Mutating a nanobody against a cAMP phosphodiesterase

The site on this cAMP phosphodiesterase from Synechococcales poses a problem of mixed chemistry. Its largely helical surface sets oily side chains beside acidic and basic ones, and a binder must cover the former without stranding the latter away from water. All structures and binding effects here are computed, not measured, and may be mistaken.

Target sequence: MVPVVMARDATDSKSASNDDIFLYSGIGSSYVCNARAAGIEFPKAVGIAAATYVQVLNGRHGGQVASAGNEKLSNEQLFAGAEFQVITGALQYCPKDVPTDVKSRVEEAIKRTKQKASE

Starting nanobody: EVQLVESGGGLVQPGGSLRLSCTASGMNYFLAETGWYRQAPGNQRELAATITNNGGTNYADSVKGRFTISRDKNTVYLQMNSLKPEDTAVYYCHLEIIRLLSDNPDYWGQGTQVTVSS

This is the structural model for those sequences.
Amino acid sequence: MVPVVMARDATDSKSASNDDIFLYSGIGSSYVCNARAAGIEFPKAVGIAAATYVQVLNGRHGGQVASAGNEKLSNEQLFAGAEFQVITGALQYCPKDVPTDVKSRVEEAIKRTKQKASE
Amino acid sequence: EVQLVESGGGLVQPGGSLRLSCTASGMNYFLAETGWYRQAPGNQRELAATITNNGGTNYADSVKGRFTISRDKNTVYLQMNSLKPEDTAVYYCHLEIIRLLSDNPDYWGQGTQVTVSS
Repeated sequence: MVPVVMARDATDSKSASNDDIFLYSGIGSSYVCNARAAGIEFPKAVGIAAATYVQVLNGRHGGQVASAGNEKLSNEQLFAGAEFQVITGALQYCPKDVPTDVKSRVEEAIKRTKQKASE
Repeated sequence: EVQLVESGGGLVQPGGSLRLSCTASGMNYFLAETGWYRQAPGNQRELAATITNNGGTNYADSVKGRFTISRDKNTVYLQMNSLKPEDTAVYYCHLEIIRLLSDNPDYWGQGTQVTVSS
């Protein structure tokens, strides 16, 4: 993906940029893979990673994500996005550590709500 | 807390048209299915139309060909054409957030009245 110079609006400096989101989701996914290698159960590893991600979004960015319109998002909205990103990242980085039923759930979710960005 | 902001209801003559809209912040940040349900007095709430992030649509048989659901960023629209008295109901915007490790939470708007009468 080529960075978009106009991805940030100067009036929205608080909102998490696409670069911020990429960094945070990568850290969260890496944490899950490390936690799984250390024997932590997948739901717990994801819960911790996603909650941490949400805390960063709230603390540094006021719950605002530039790609989502810069309005404050609820914790439920933030966690839903963080959970999806962290799990799909774990599928990419450490697929053997992701339970089979979770892989199936991701496939069903993608089928139901297919994202254009995957092109 | 997720807030759904609805508009577009009102009184219209048979054969007329109305366009409902529903806005929720961050719809494109998380996986979701959105849509419209309706409830006439004395009846159960029933599906009218749904739309997914990838643009897939689903319609109740009673509205096919007359209603069109669409999405533009954070706003979902229901274009209602060729309205009939039987379409009179409170229309509710519905948002279901898709979760991977738990049950999907869902949210409802406050409802907007649509009345089709002479």

Numbering runs sequentially along each chain, not by an antibody scheme. CDR1, CDR2 and CDR3 are the nanobody's binding loops, and all mutations are in the nanobody. Each variant is compared with the working design, the best so far, which is initially the starting sequence.

Problem. A32H in CDR1 with I97K in CDR3: keep or toss, binding-wise?

Solution. Toss; predicted binding worsens greatly. A32 has no steady contact and I97 only grazes target A80, yet the variant cannot be placed reliably on the target. Added bulk or charge may be responsible, but the old contacts do not explain the loss.

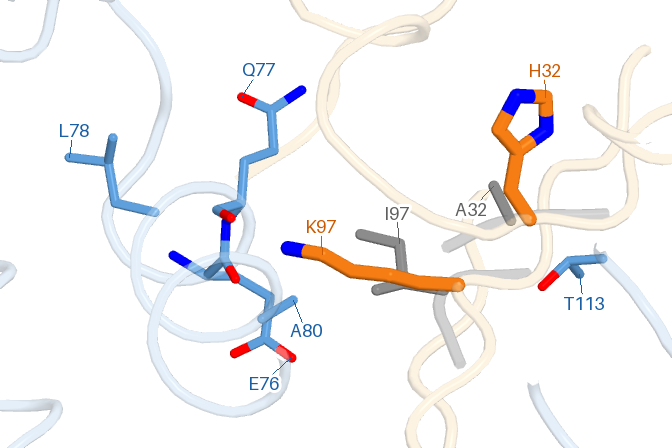
A32H and I97K overlaid on the earlier pose near target E76, A80 and T113, with old side chains gray, new ones orange and target residues blue. The close-ups each come from a single predicted structure, whose polar contacts are dashed; the text goes by what most predictions agree on, which may be fewer bonds.

Problem. What would you expect from L100D and L101M, both in CDR3?

Solution. Expect much weaker binding, with no dependable pose. L100 lies against target F84, I87, R105 and V106, and L101 against target V46, E83, I87 and V102. Aspartate is the likelier culprit, since burying a charge among oily groups is costly.

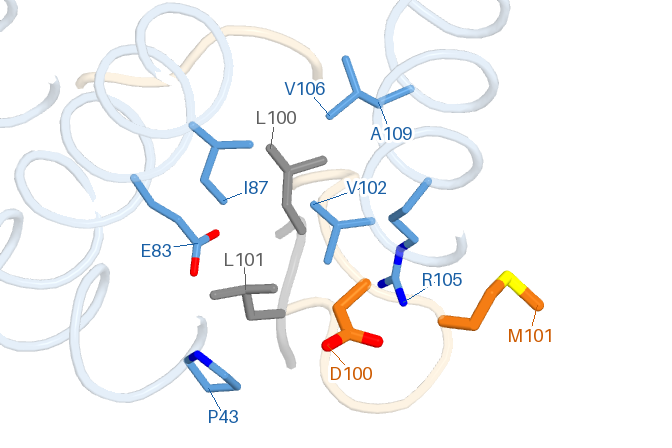
L100D and L101M overlaid on the earlier pose near target E83, I87 and V106.

Problem. Does Y29F in CDR1, with N54L in CDR2, favour binding or disfavour it?

Solution. It disfavours it, by prediction. Y29 nestles among target V65, A68, L73, L78 and G81, whereas F29 finds no steady partner here. Binder position 54 shifts from target T113 to K114, and framework residues V2 and S25 lose their hold on target Q77 and, for S25, E71. Neither mutation can be blamed alone.

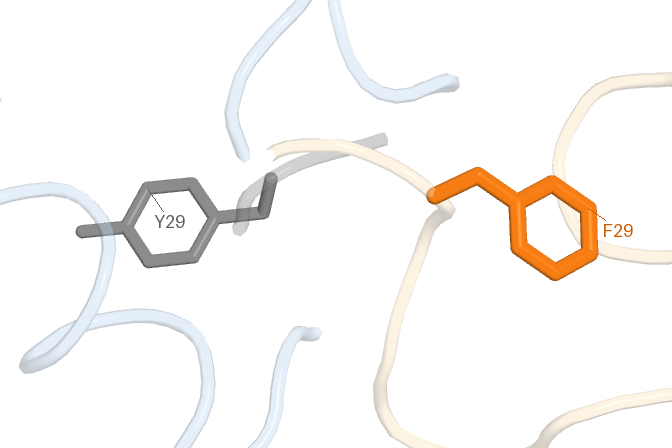
Y29F with the old binder laid onto the new pose, no target residue being near enough to draw.

Problem. Describe the change in predicted affinity from R99P and L100E in CDR3.

Solution. Predicted affinity falls steeply, and no credible complex emerges. R99 forms a salt bridge with target E83 and rests on target F79 and A80. Proline removes that charge and restricts the backbone, while glutamate puts an acid in leucine's oily seat. Either could suffice.

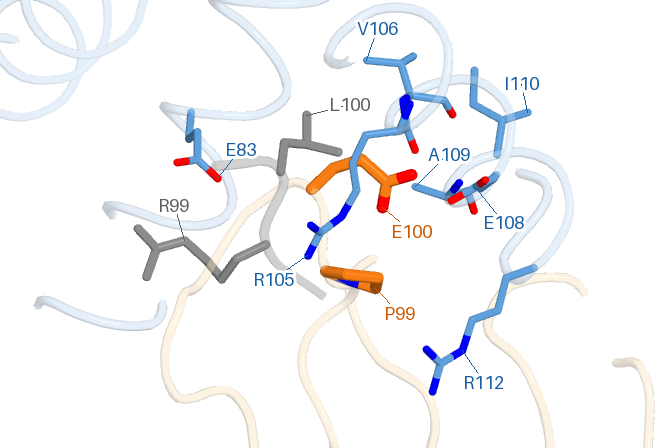
R99P and L100E overlaid on the earlier pose near target E83, R105 and V106.

Problem. What happens to binding when the nanobody carries R99S alone?

Solution. Binding probably deteriorates sharply, and the pose becomes uncertain. This lone mutation shows that the arginine matters. Serine presumably is too short to cover target F79 and A80, and it has no charge to offer target E83.

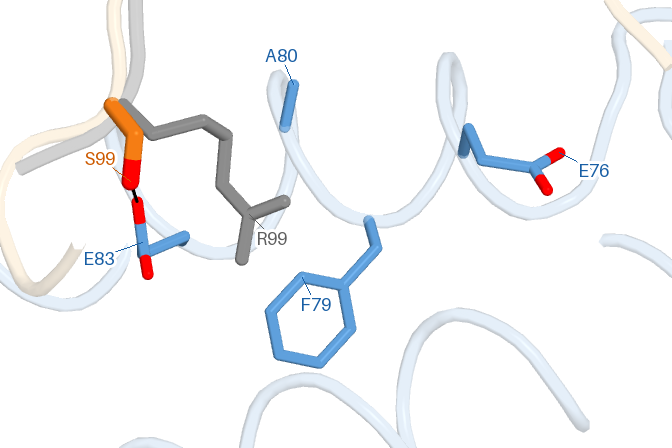
R99S beside target F79, A80 and E83.

Problem. L101M with Y107W, both in CDR3: keep or toss?

Solution. Either; predicted binding is about level, so the working design stands. M101 retains target E83 and I87 and trades V46 and V102 for F42 and P43. W107 leans on target E76, which tyrosine only brushes, while binder N28 loses its hydrogen bond to target S67. Methionine's acceptability here points to aspartate as the trouble in the L100D variant.

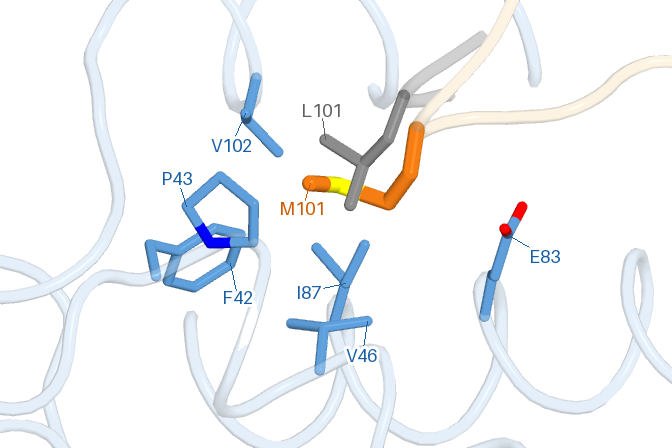
L101M among target F42, P43, V46 and I87.

Problem. What would you expect from N28T in CDR1 with L100F in CDR3?

Solution. Expect far weaker binding, as no trustworthy pose is found. N28 hydrogen-bonds to the backbone of target S67, but the previous variant loses that bond without evident cost. Suspicion therefore falls on phenylalanine, perhaps too bulky for leucine's place between target F84, I87 and V106.

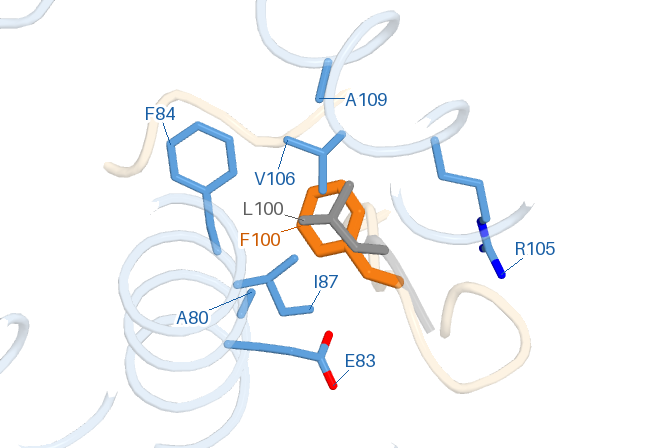
L100F among target F84, I87 and V106.

Problem. Does Y29K in CDR1, with L101F in CDR3, favour binding or disfavour it?

Solution. It strongly disfavours it in the model, leaving no convincing pose. Lysine brings charge to the oily patch around target V65, L73 and L78. A rigid ring at binder position 101 may also fit near target V46 and I87 less well than leucine or methionine. The two effects cannot be separated.

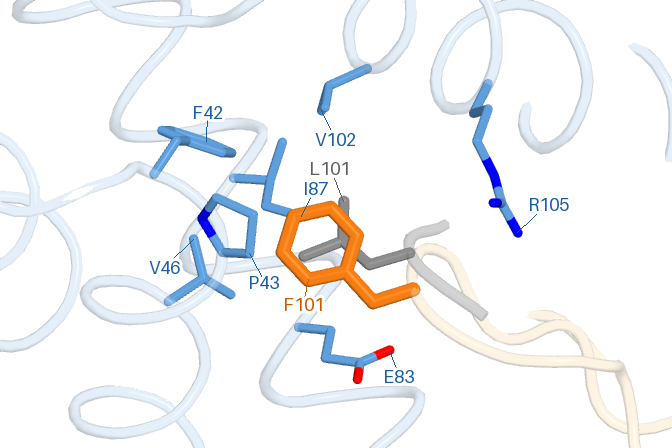
L101F near target V46, I87 and V102.

Problem. Describe the change in predicted affinity from G26K in CDR1 and L100V in CDR3.

Solution. Predicted affinity falls. K26 reaches target L73, S74 and Q77, but binder V2 and S25 lose their contacts with target Q77 and E71. The shorter V100 keeps target I87 and V106 yet no longer touches F84. Both a disturbed framework edge and an underfilled pocket are plausible causes.

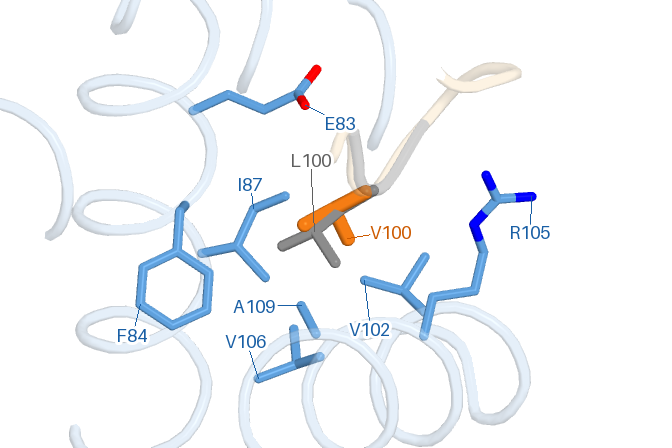
L100V among target F84, I87 and V106.

Problem. What happens to binding with F30Y in CDR1 and T52R in CDR2?

Solution. Binding probably stays level, and neither mutation is carried forward. The binder's ring at position 30 moves from target Q77 and A80 to F84, and position 52 moves from target T113 to R112. Hydrogen bonds come and go elsewhere, so gains and losses seem to cancel.

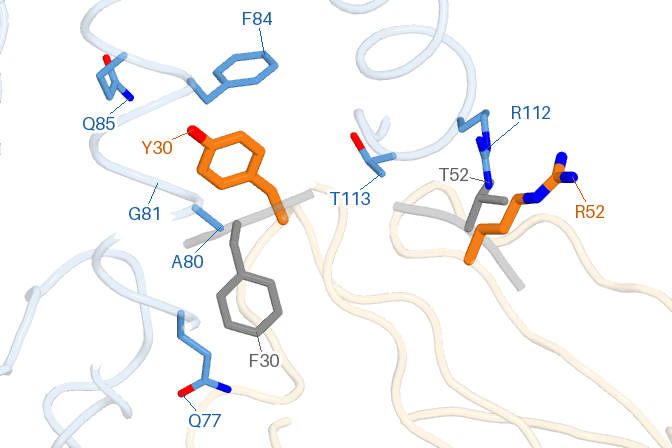
F30Y and T52R near target A80, F84, R112 and T113.

Problem. G26R in CDR1 with P105F in CDR3: keep or toss?

Solution. Toss; predicted binding worsens. R26 lies along target L73, S74 and Q77, and F105 meets target E76, which proline hardly touches. As with G26K, however, binder V2 and S25 let go of the target. The repetition suggests that a long side chain at position 26 displaces useful framework contacts.

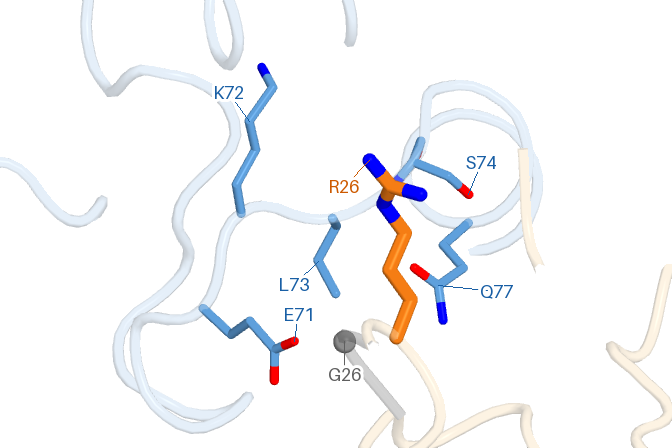
G26R near target L73, S74 and Q77, with the old binder laid onto the new pose.

Problem. What would you expect from N53F in CDR2 with R99Q in CDR3?

Solution. Expect much weaker binding and no settled pose. N53 has no steady target contact to lose. Glutamine is longer than serine but still cannot form R99's salt bridge to target E83, which is a likely explanation, although phenylalanine may contribute.

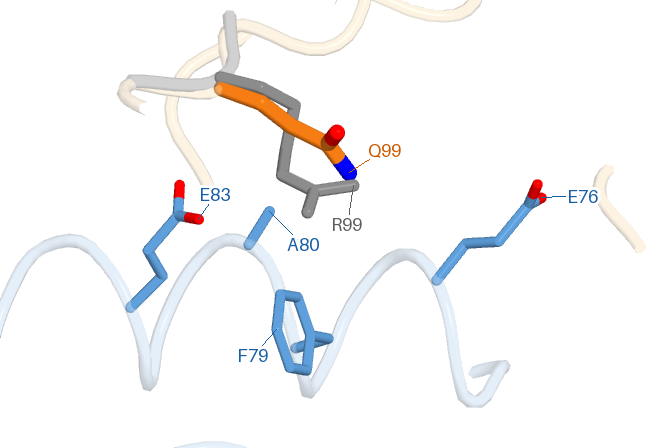
R99Q beside target F79, A80 and E83.

Problem. Does L31R in CDR1, with I97R in CDR3, favour binding or disfavour it?

Solution. It is predicted to disfavour it heavily, with no reliable placement. L31 sits against target F84, and arginine turns that oily partner into a charged one. This is also another large loss involving a cation at binder position 97, near target A80, though neither case isolates it.

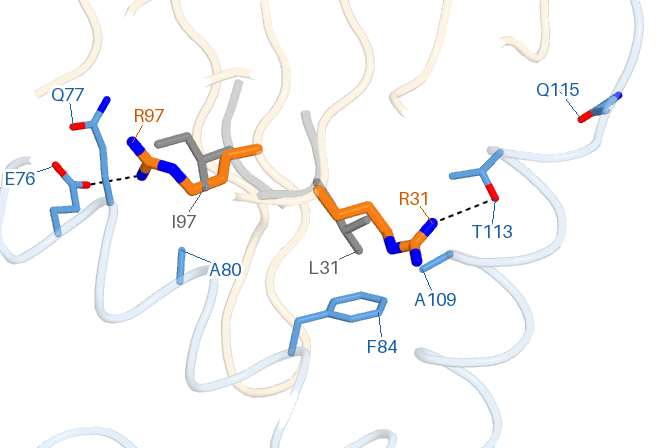
L31R and I97R near target A80, F84 and A109.

Problem. Describe the change in predicted affinity from N104E in CDR3.

Solution. Predicted affinity falls. N104 only skims target R105 and R112, whereas E104 forms a salt bridge with R112, so the contacts do not account for the result. Possibly another acid is unwelcome where binder E33 and E96 already pair with that arginine.

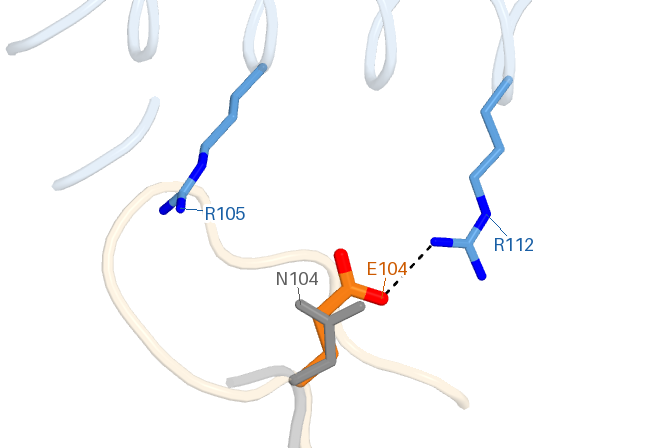
N104E beside target R105 and R112.

Problem. What happens to binding with E96N and R99H in CDR3?

Solution. Binding probably deteriorates severely, and the complex has no dependable geometry. E96 pairs with target R112 and R99 with target E83. Asparagine is neutral and histidine mostly so, which presumably removes charge pairing at both places.

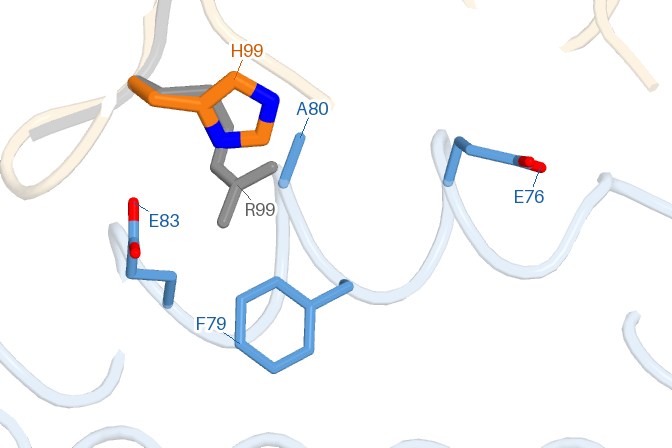
R99H beside target F79, A80 and E83.

Problem. Y29F in CDR1 with Y107R in CDR3: keep or toss?

Solution. Keep; predicted binding improves, and this becomes the working design. R107 forms a salt bridge with target E76, which binder I97 now touches too. F29 settles among target L57, V65, L73, L78 and G81, an oily setting suited to a ring without a hydroxyl. Since Y29F also appears in a losing variant, the new charge pair is an attractive explanation, but it is not tested alone.

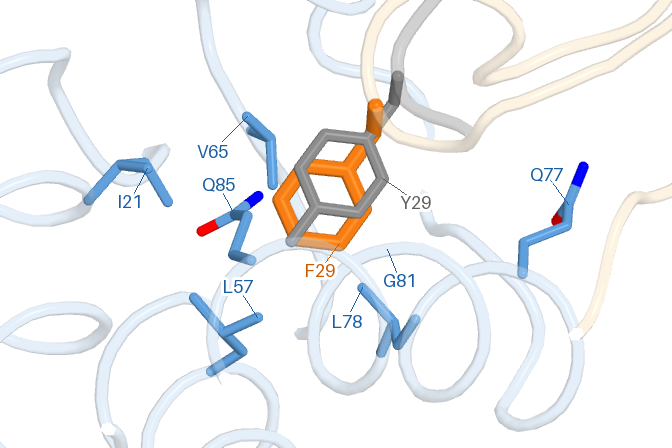
Y29F among target L57, V65, L78 and G81.

Problem. What would you expect from N28D in CDR1?

Solution. Expect stronger binding; the mutation joins the working design. The hydrogen bond to target S67 gives way to contact with target A68. Farther off, binder L31 gains target T113, and binder E33 and I98 press against target R112. The binder may seat itself slightly differently, but the contacts do not show why aspartate helps.

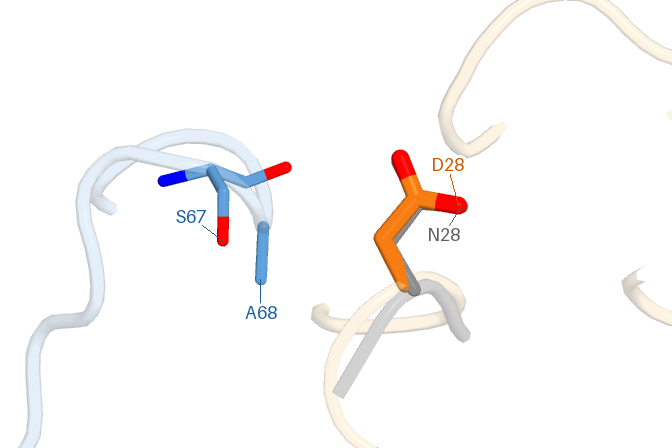
N28D beside target S67 and A68.

Problem. Does N54G in CDR2, with P105I in CDR3, favour binding or disfavour it?

Solution. It favours it, by prediction, and both mutations are carried forward. N54 by now scarcely reaches target T113, whereas G54 and binder N53 both make backbone-to-backbone hydrogen bonds with it. Glycine's flexibility plausibly permits this approach. I105 rests on target E76 as proline does, and the contacts just gained by binder D28, E33 and I98 fade. The credit belongs to the pair.

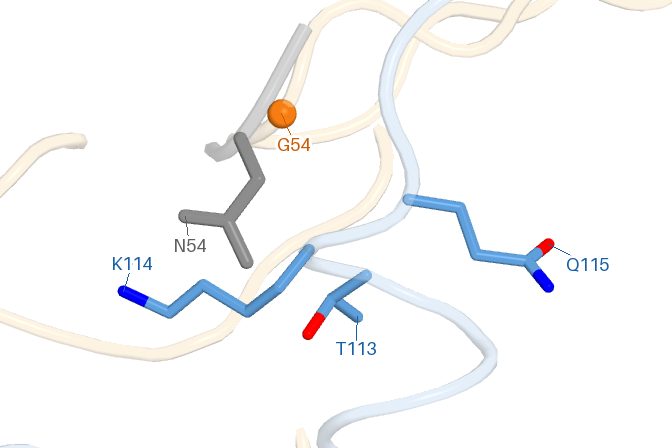
N54G beside target T113, K114 and Q115.

Problem. Describe the change in predicted affinity from T52D in CDR2.

Solution. Predicted affinity falls steeply, so threonine stays. T52 lies against target T113 and hydrogen-bonds to its backbone, while D52 merely grazes target R112. Binder N53 loses its bond to target T113, and binder L31 leaves target A109. A short, charged carboxylate seems unable to support this close fit, although arginine is tolerated in an earlier variant with a differently seated loop.

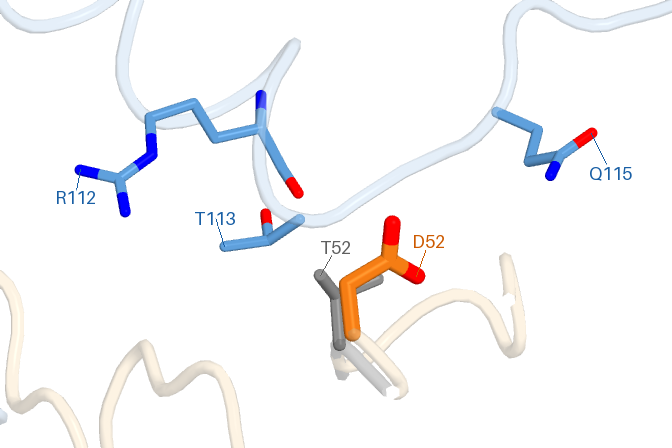
T52D near target R112, T113 and Q115.

The best design overall carries N28D, Y29F, N54G, P105I and Y107R. It is predicted to bind far better than the starting nanobody, with a confidently modelled interface.

Final sequence: EVQLVESGGGLVQPGGSLRLSCTASGMDFFLAETGWYRQAPGNQRELAATITNGGGTNYADSVKGRFTISRDKNTVYLQMNSLKPEDTAVYYCHLEIIRLLSDNIDRWGQGTQVTVSS

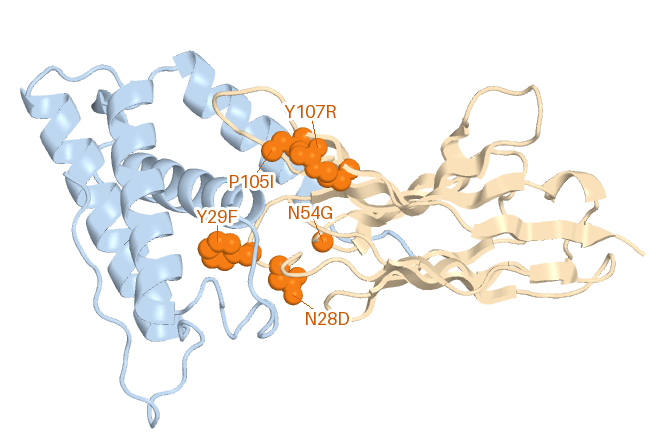
The final complex, with the target pale blue, the binder pale orange and side chains that differ from the start as orange spheres.

The predictions favour an interface built around CDR3. They favour arginine at binder position 99 facing target E83, leucine at 100 against target F84, I87 and V106, and leucine or methionine at 101. In CDR1 they favour an aromatic ring at 29 in the patch around target V65, L73 and L78, aspartate at 28, and retaining the oily F30 and L31.

Around this core, the favoured design pairs binder R107 with target E76, and binder E33 and E96 with target R112. Binder T52 and G54 accompany a close fit of CDR2 to the backbone of target T113, while binder G26 appears to leave room for the framework to reach target Q77.

The predictions argue most directly against serine at binder position 99 and acids at 52 or 104. Paired mutations also warn against other replacements at 99, charges at 29, 31, 97 or 100, a change of size at 100, and long side chains at 26. An added contact, even a salt bridge, does not by itself raise predicted affinity.